Designing a minibinder against quinone oxidoreductase 1

A proline on a loop of the target, quinone oxidoreductase 1 from Actinomycetes, offers its nonpolar ring to several side chains of a 72-residue helical binder. All structures and outcomes here are a model's predictions, plausible but untested by experiment.

Target sequence: MPRALLYDEFGGIDVLYIGEVPHSEMQPGQVRLSVKAAALNPFDFKMRSGLIPMPATFPHGVGNDVAGIVTEVAAGSTYFNGDPIVAGDEVLGFADQNAIAEDVVLGASQIAPKPAGLSWEVAGGLAVAGLTADACITALNISAADTLGVSAAAGSVGQVFCQLALAKGATVIGSASPANAEFLRQLGVIPVDYTGDIAAQFTFAAPHGLTKFQDNFGRPAIDMALGLGLSPEKVCSIVDHGAVAELGLATPGRYERSASKLSELAHLVASGKLTLNVQARFPLEHFREACELLEARHVRGKVVITF

Starting binder: DPVDIFKEDLDKLSPEDREKMEANIRIIGNPKKTIQEKRAAFEAAYQVAKESPNEDLVRNVIKHVYRHYYMH

The two are predicted to dock like this:
């Protein structure tokens, strides 16, 4: 029987356990994966803690990032480009709170081919951070004319966002802890130390002013960006969604998770044009340590469960 | 008004379904509402879908509301 990370009630890390799950029956348009890697995201502990107001059915799974090997294909299942999906294919994808499992069933539209040269851990951690970052690039309409501020720039979304913005020719100034300054510089990002006077440092780094701001931290960063004179529609937040309606911020909106876009991002990583830092990897049996690391909120990149 | 964020999706619904969904979206998008109140609004929205002759259209609205507020 395949194993999965599960919980039977909302709570802390102590409600998590490894359970056995029967093979899900497949529907037309679905595929089954033998999972090789699946990543944790802040969404996972927010949902487990009851901070996301969605109805939950218990036992409840964990994880929205996955990479693995196709083991079964339902009739008529094809990739986003019409190519047939076959057993043995190496893929990456986005899941629905069920990725941290030995076996998962997904829609064919939720996976893309994994390029050669991409590790399982990077592939298994790319979907959430990559697709979120891409949606924010679109929401802000980033171009080479932009001088961007970015909060929590060393985080999983932040680092991908910064690189996508740099690839468009923008100047990128990112706040993070001092320990992450060299990491940001190696990406081409101008670092700002969030433990100092953040507004003064952004002003110094952007002598002609910021044109746009990506918030990955929360309301204090939003207020700082507005205080520097940015119009609300030039500030995007993935943290404070209430502020979007209240203040008229930019938003990634109702973006659809796209297998085609995921494939594009995966090829950027495979070709070395995009990097995604994997902070740590843990076997399934060490899920508590993985969750503790992520929830400490000081990671630089993805925390990945390996199978 | 949080309804305005989802206008395109709401325009596809029947007037009856739209009215019910707008009520739920206003609760979900209100920062002064508790987690329990928002959960009840999501549950009510799923019930609208189950009772709708256009169930898939209503479920699509719910998906977009959920993704907008919680999936980033």
């Amino acid at each position: 029987m395949p194993r999965a990370l599960l919980y039977d009630e909302f709570g802390g890390i102590d409600v998590l356990y490894i359970g056995e799950v029967p093979h899900s029956e497949m529907q037309p348009g679905q595929v089954r994966l033998s999972v090789k890697a699946a990543a944790l995201n802040p969404f996972d502990f927010k949902m487990r803690s009851g901070l996301i107001p969605m109805p939950a059915t218990f036992p409840h799974g964990v994880g929205n990032d996955v990479a693995g090997i196709v083991t079964e294909v339902a009739a008529g299942s094809t990739y986003f480009n019409g190519d047939p999906i076959v057993a043995g294919d190496e893929v990456l994808g986005f899941a629905d709170q069920n990725a941290i499992a030995e076996d998962v069933v997904l829609g064919a539209s939720q996976i893309a081919p994994k390029p050669a040269g991409l590790s399982w851990e990077v592939a298994g951690g790319l979907a959430v951070a990559g697709l979120t970052a891409d949606a924010c690039i679109t929401a802000l309409n980033i171009s080479a004319a932009d001088t961007l501020g970015v909060s929590a720039a060393a985080g999983s979304v932040g680092q991908v966002f910064c690189q996508l913005a740099l690839a468009k020719g923008a100047t990128v100034i990112g706040s993070a802890s001092p320990a992450n300054a060299e990491f940001l510089r190696q990406l081409g990002v101008i670092p700002v130390d969030y433990t100092g006077d953040i507004a003064a440092q952004f002003t110094f780094a952007a002598p002609h002013g910021l044109t746009k701001f990506q918030d990955n931290f929360g309301r204090p960063a939003i207020d700082m960006a507005l205080g520097l004179g940015l119009s609300p529609e030039k500030v995007c937040s993935i943290v404070d969604h209430g502020a979007v309606a209240e203040l008229g911020l930019a938003t990634p909106g109702r973006y659809e998770r796209s297998a085609s876009k995921l494939s594009e991002l995966a090829h950027l990583v495979a070709s070395g044009k995009l990097t995604l830092n994997v902070q740590a990897r843990f076997p399934l049996e060490h899920f508590r340590e993985a969750c503790e690391l992520l929830e400490a909120r000081h990671v630089r990149g993805k925390v990945v469960i390996t199978f | 008004d949080p309804v305005d964020i989802f206008k395109e999706d709401l325009d596809k619904l029947s007037p009856e379904d739209r009215e019910k969904m707008e009520a739920n979206i206003r609760i979900i998008g209100n920062p002064k509402k508790t987690i329990q109140e928002k959960r009840a609004a999501f549950e009510a929205a799923y019930q609208v879908a189950k009772e709708s002759p256009n169930e898939d259209l209503v479920r699509n609205v719910i998906k977009h509301v959920y993704r907008h507020y919680y999936m980033h």

That proline is the target's Pro53. Each candidate makes replacements in the incumbent, the best binder so far.

1. Problem: Should we worry that glutamate 43 to arginine and lysine 63 to isoleucine might wreck binding? Solution: No, predicted binding is about the same, and the incumbent stays. Either side chain at 43 rests against the target's Pro55. Position 63 loses its salt bridge to target Glu256, suggesting that this pairing matters little.

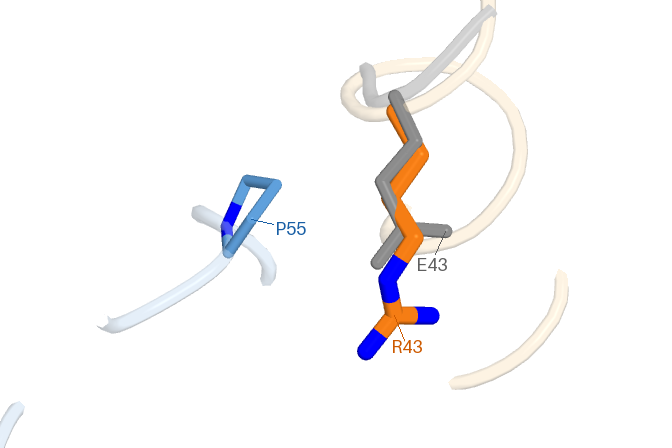
Glutamate 43 to arginine beside target Pro55, with the old side chain gray, the new one orange and target residues blue. Here and below, any dashes link polar atoms that lie close in one sampled model; a bond that most other predictions lack is treated as absent in the text.

2. Problem: What is predicted for histidine 64 to phenylalanine with arginine 67 to tyrosine? Solution: Improvement, and both carry forward. Phe64 trades a hydrogen bond to target Glu256 for packing along Arg254, Tyr255 and Glu256. Tyr67 hydrogen-bonds to target Arg257, probably relieving repulsion between the arginines.

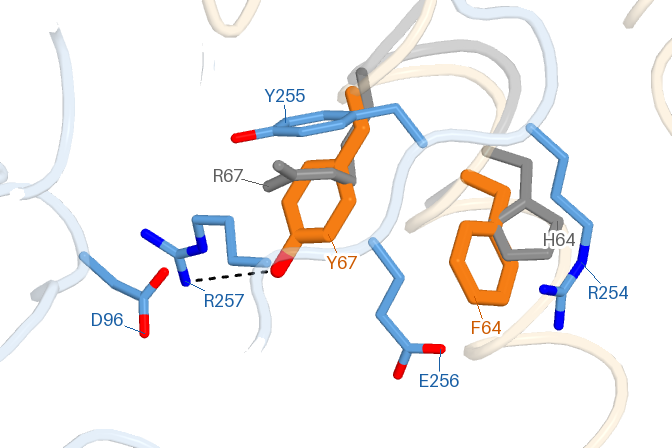
Histidine 64 to phenylalanine and arginine 67 to tyrosine, with target Asp96 and Arg254 through Arg257.

3. Problem: Hypothetically, would phenylalanine 64 to glutamine and tyrosine 69 to phenylalanine leave this binder worse at holding the target, or better? Solution: Worse, in the model, so neither is kept. Gln64 only grazes target Arg254 through Glu256, where the ring lay, while position 69 keeps contact with target His241. Lost aromatic packing is a plausible cause.

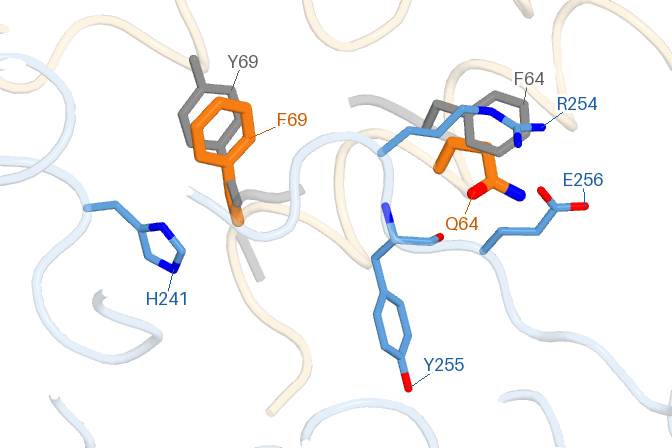
Phenylalanine 64 to glutamine and tyrosine 69 to phenylalanine, with target His241 and Arg254 through Glu256.

4. Problem: Do phenylalanine 42 to tyrosine and tyrosine 66 to isoleucine make the association less stable? Solution: No, it is predicted to become more stable, and both are kept. Tyr42 still covers target Pro53 through Pro55. Ile66 keeps target Phe43 and exchanges Met54 for Ile52 and Pro53. The binder shifts, and its Lys63 forms a salt bridge with target Asp96. The smaller isoleucine may permit this seating.

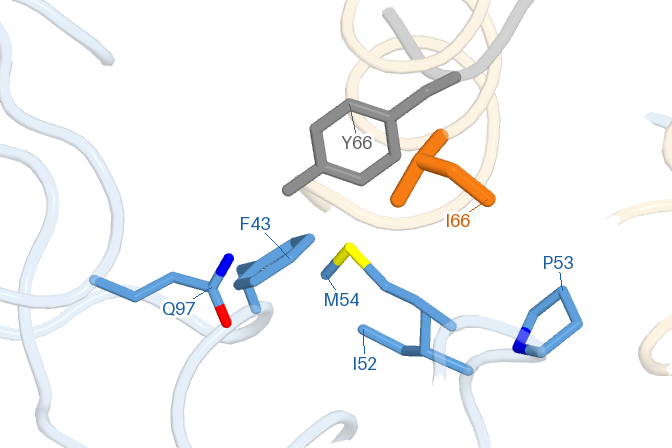
Tyrosine 66 to isoleucine, with target Phe43, Ile52, Pro53 and Met54.

5. Problem: Is there reason to fear aspartate 9 to histidine with histidine 68 to asparagine? Solution: Yes, binding is predicted to worsen greatly, and the incumbent stays. Its Asp9 pairs with target Arg254, and His68 meets target His241 through packing and a backbone hydrogen bond. The candidate cannot be placed reliably, so its contacts are unknown.

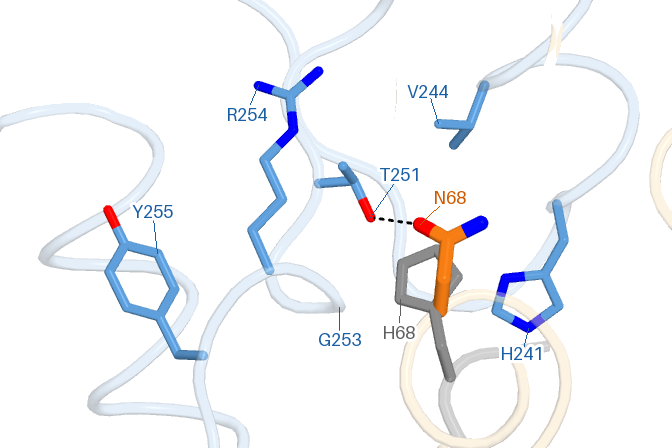
Histidine 68 to asparagine, with target His241, Thr251 and Gly253.

6. Problem: Briefly, what follows from lysine 63 to arginine and tyrosine 70 to glycine? Solution: A steep predicted decline, with no dependable pose, so both are dropped. Arginine retains the charge that suits target Asp96. Glycine removes a ring lying against target Phe43, Ile52 and Pro53 and can loosen a helix, making it the likelier culprit.

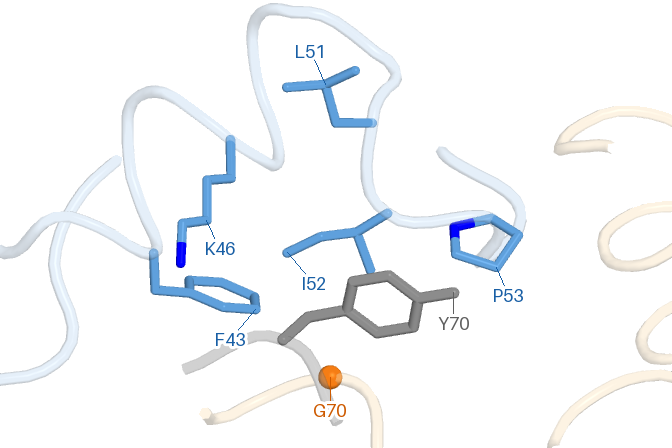
Tyrosine 70 to glycine, with target Phe43, Ile52 and Pro53.

7. Problem: Would isoleucine 5 to threonine and tyrosine 69 to phenylalanine help or hurt? Solution: Hurt badly, by prediction, and neither is kept. In the incumbent, Ile5 contacts target Thr251 and Gly253, and Tyr69 contacts target His241. Less nonpolar surface or a missing hydroxyl could matter, but the candidate's placement is too uncertain to tell.

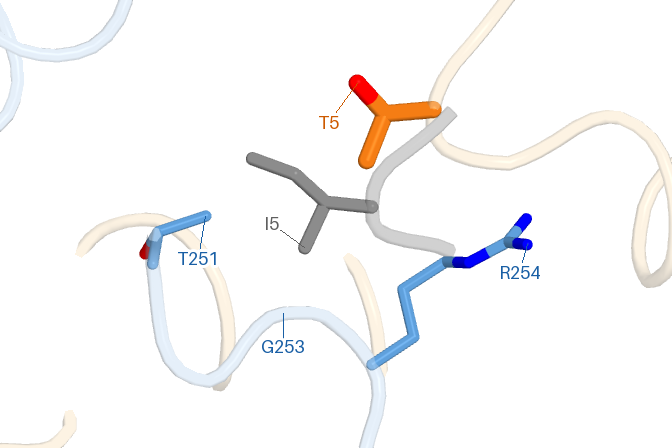
Isoleucine 5 to threonine, with target Thr251, Gly253 and Arg254.

8. Problem: Do lysine 38 to methionine and tyrosine 70 to phenylalanine destabilize the complex? Solution: Yes, severely in the model, so the incumbent stands. Both original residues touch target Pro53, and no trustworthy new pose emerges. Phenylalanine preserves the ring, so the tyrosine hydroxyl, the lysine charge or both may be important.

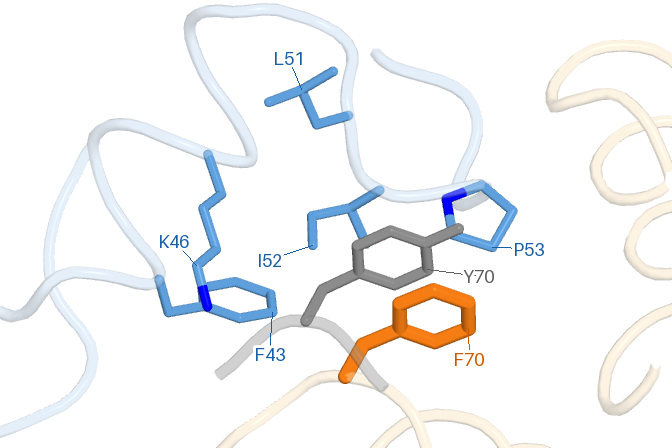
Tyrosine 70 to phenylalanine, with target Phe43, Lys46, Ile52 and Pro53.

9. Problem: Should phenylalanine 64 to tryptophan and tyrosine 69 to methionine worry us? Solution: Yes, expected binding is far worse, and both are discarded. The ring at 64 moves from target Arg254 to Glu256, while Met69 keeps target His241. Binder Tyr67 and Met71 lose hydrogen bonds to target Asn64 and Phe43, respectively, perhaps because the bulkier ring displaces the helix.

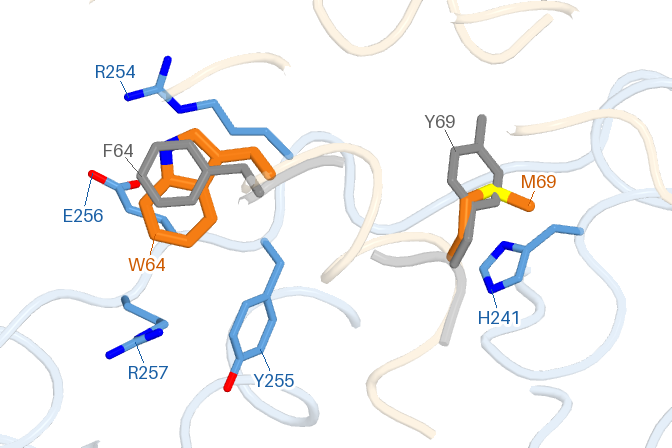
Phenylalanine 64 to tryptophan and tyrosine 69 to methionine, with target His241, Arg254 and Glu256.

10. Problem: In short, what comes of lysine 32 to leucine and tyrosine 67 to phenylalanine? Solution: A large computed decline, without a reliable pose, and neither is kept. Lys32 hardly reaches target Glu246, whereas Tyr67 hydrogen-bonds to target Asn64 and Asp96. Removing its hydroxyl is the more likely cause.

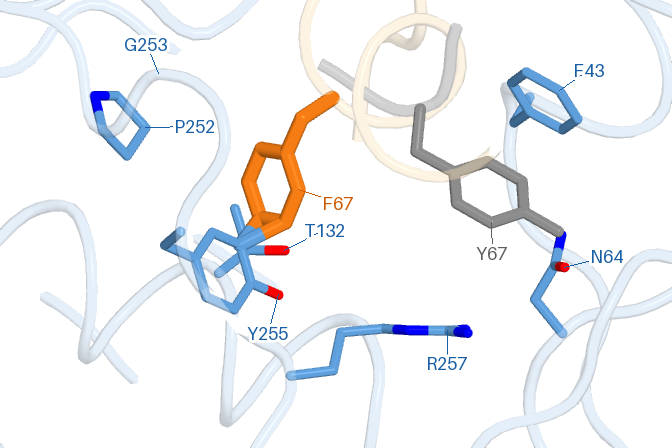
Tyrosine 67 to phenylalanine, with target Phe43, Asn64 and Arg257.

11. Problem: Would aspartate 9 to isoleucine and isoleucine 28 to arginine give a tighter or a weaker binder? Solution: Far weaker, the model predicts, and the incumbent remains. Ile9 cannot form the salt bridge to target Arg254, and Arg28 puts charge where isoleucine just brushes target Pro53. With no credible pose, the contacts cannot separate these effects.

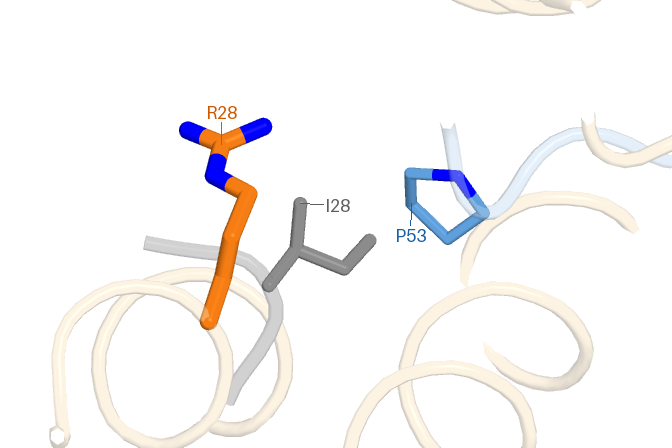
Isoleucine 28 to arginine near target Pro53, laid onto the earlier design's pose.

12. Problem: Do asparagine 24 to phenylalanine and isoleucine 35 to leucine weaken the association? Solution: No, it is predicted to strengthen, and both carry forward. Leu35 keeps target Pro53 and adds Leu51, although binder Ile66 loses target Ile52. Leucine's shape may fit this nonpolar loop better. Position 24 makes no lasting target contact either way, so any contribution is probably indirect.

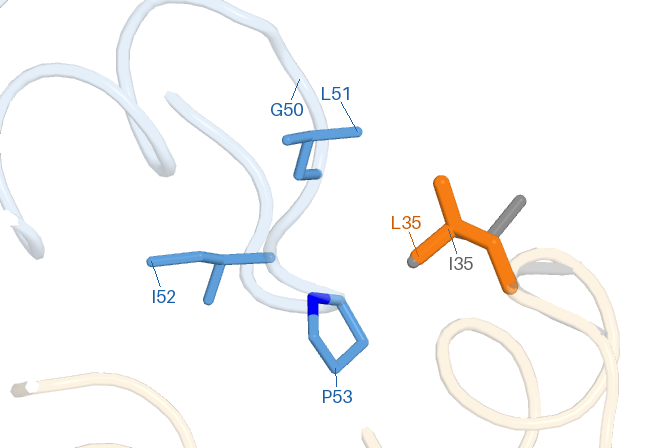
Isoleucine 35 to leucine, with target Gly50 through Pro53.

13. Problem: Might tyrosine 42 to phenylalanine and lysine 63 to histidine damage binding? Solution: Yes, binding is predicted to worsen, so neither is kept. Phe42 holds target Pro53 and Met54 but releases Pro55. His63, shorter and mostly uncharged, loses the salt bridge to target Asp96, which may explain part of the decline.

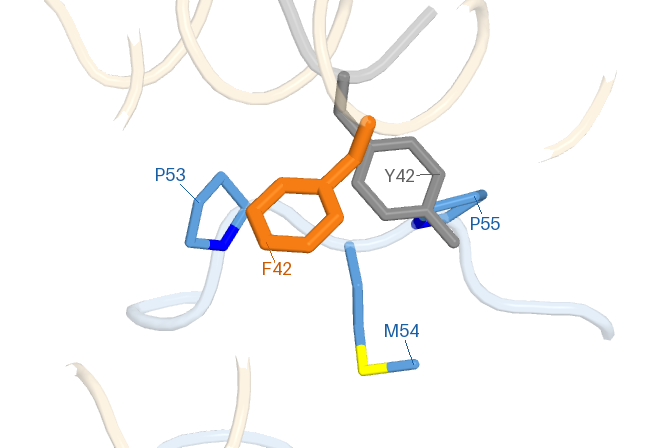
Tyrosine 42 to phenylalanine, with target Pro53, Met54 and Pro55.

14. Problem: What effect is expected from aspartate 9 to tyrosine and isoleucine 28 to methionine? Solution: Essentially none, and the incumbent stays. Tyr9 lies against target Arg254 in place of the salt bridge, and Met28 makes fuller contact with target Pro53. New packing may offset the lost charge pairing.

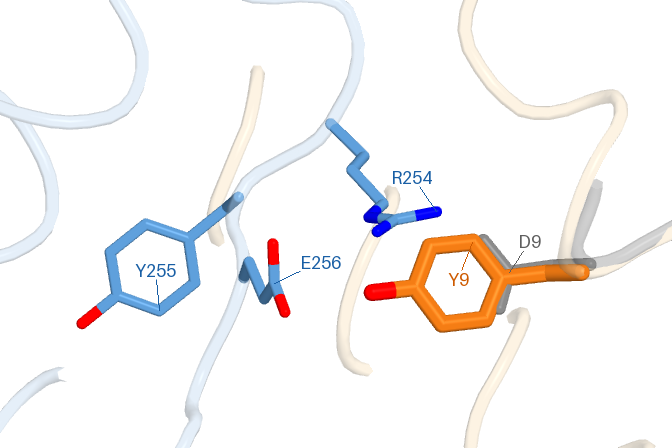
Aspartate 9 to tyrosine, with target Arg254, Tyr255 and Glu256.

15. Problem: Would aspartate 9 to isoleucine and isoleucine 66 to leucine improve or impair binding? Solution: Neither, by prediction, so the incumbent stands. Ile9 leaves target Arg254, Leu66 keeps target Pro53 while swapping Phe43 for Met54, and binder Lys12 gains a salt bridge to target Glu256. Tolerance of Ile9 here points toward Arg28 as the trouble in candidate 11, although the backgrounds differ.

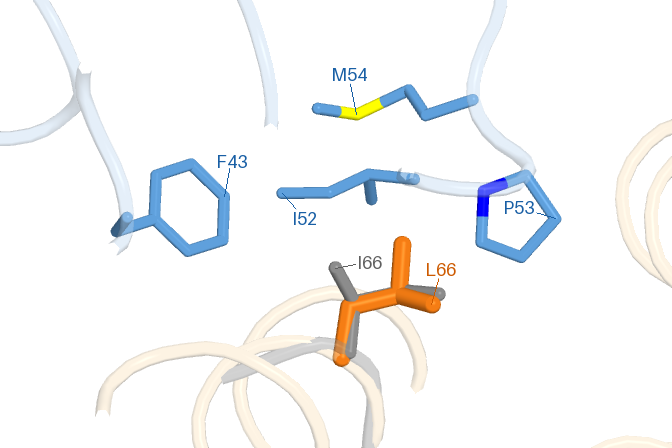
Isoleucine 66 to leucine, with target Phe43, Pro53 and Met54.

16. Problem: Do tyrosine 69 to histidine and histidine 72 to threonine make the complex less stable? Solution: Yes, modelled stability falls, and both are dropped. Position 69 still meets target His241. His72 hydrogen-bonds to target Lys46 and Thr132 and rests against Ile238, all of which the shorter threonine scarcely reaches. Binder Met71 also loses its backbone hydrogen bond to target Phe43, suggesting a loosened tail.

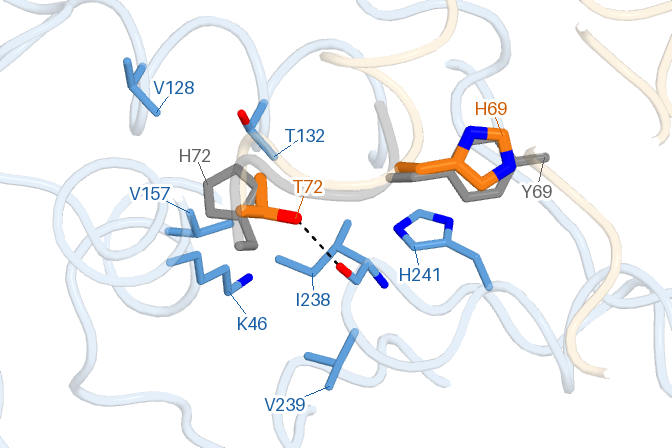
Tyrosine 69 to histidine and histidine 72 to threonine, with target Lys46, Thr132, Ile238 and His241.

The best design is candidate 12, predicted to bind far better than the start. It carries the replacements Phe24, Leu35, Tyr42, Phe64, Ile66 and Tyr67.

Final binder: DPVDIFKEDLDKLSPEDREKMEAFIRIIGNPKKTLQEKRAAYEAAYQVAKESPNEDLVRNVIKFVIYHYYMH

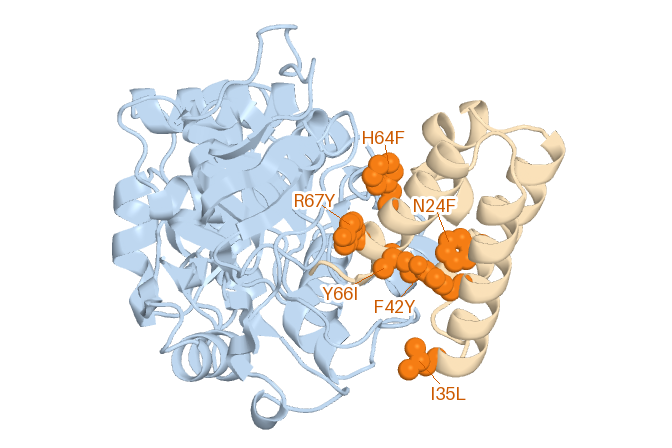
The final complex, with the target pale blue, the binder pale orange and side chains that differ from the start as orange spheres.

Because replacements come in pairs, preferences at single positions are inferences. The predictions favor covering the target's Phe43 and its Leu51 to Pro55 loop with aliphatic side chains at binder positions 35 and 66 and tyrosines at 42 and 70. They also favor binder Phe64 against target Arg254, Tyr67 hydrogen-bonding to target Asn64 and Asp96, Lys63 pairing with that aspartate, His68 and Tyr69 beside target His241, and a Met71 and His72 tail reaching target Phe43 and Thr132.

Binder positions 9 and 43 appear more tolerant. The predictions argue against glutamine or tryptophan at 64, arginine at 28 or 67, removing the interface tyrosines' hydroxyls, and shrinking residues 68, 70 or 72.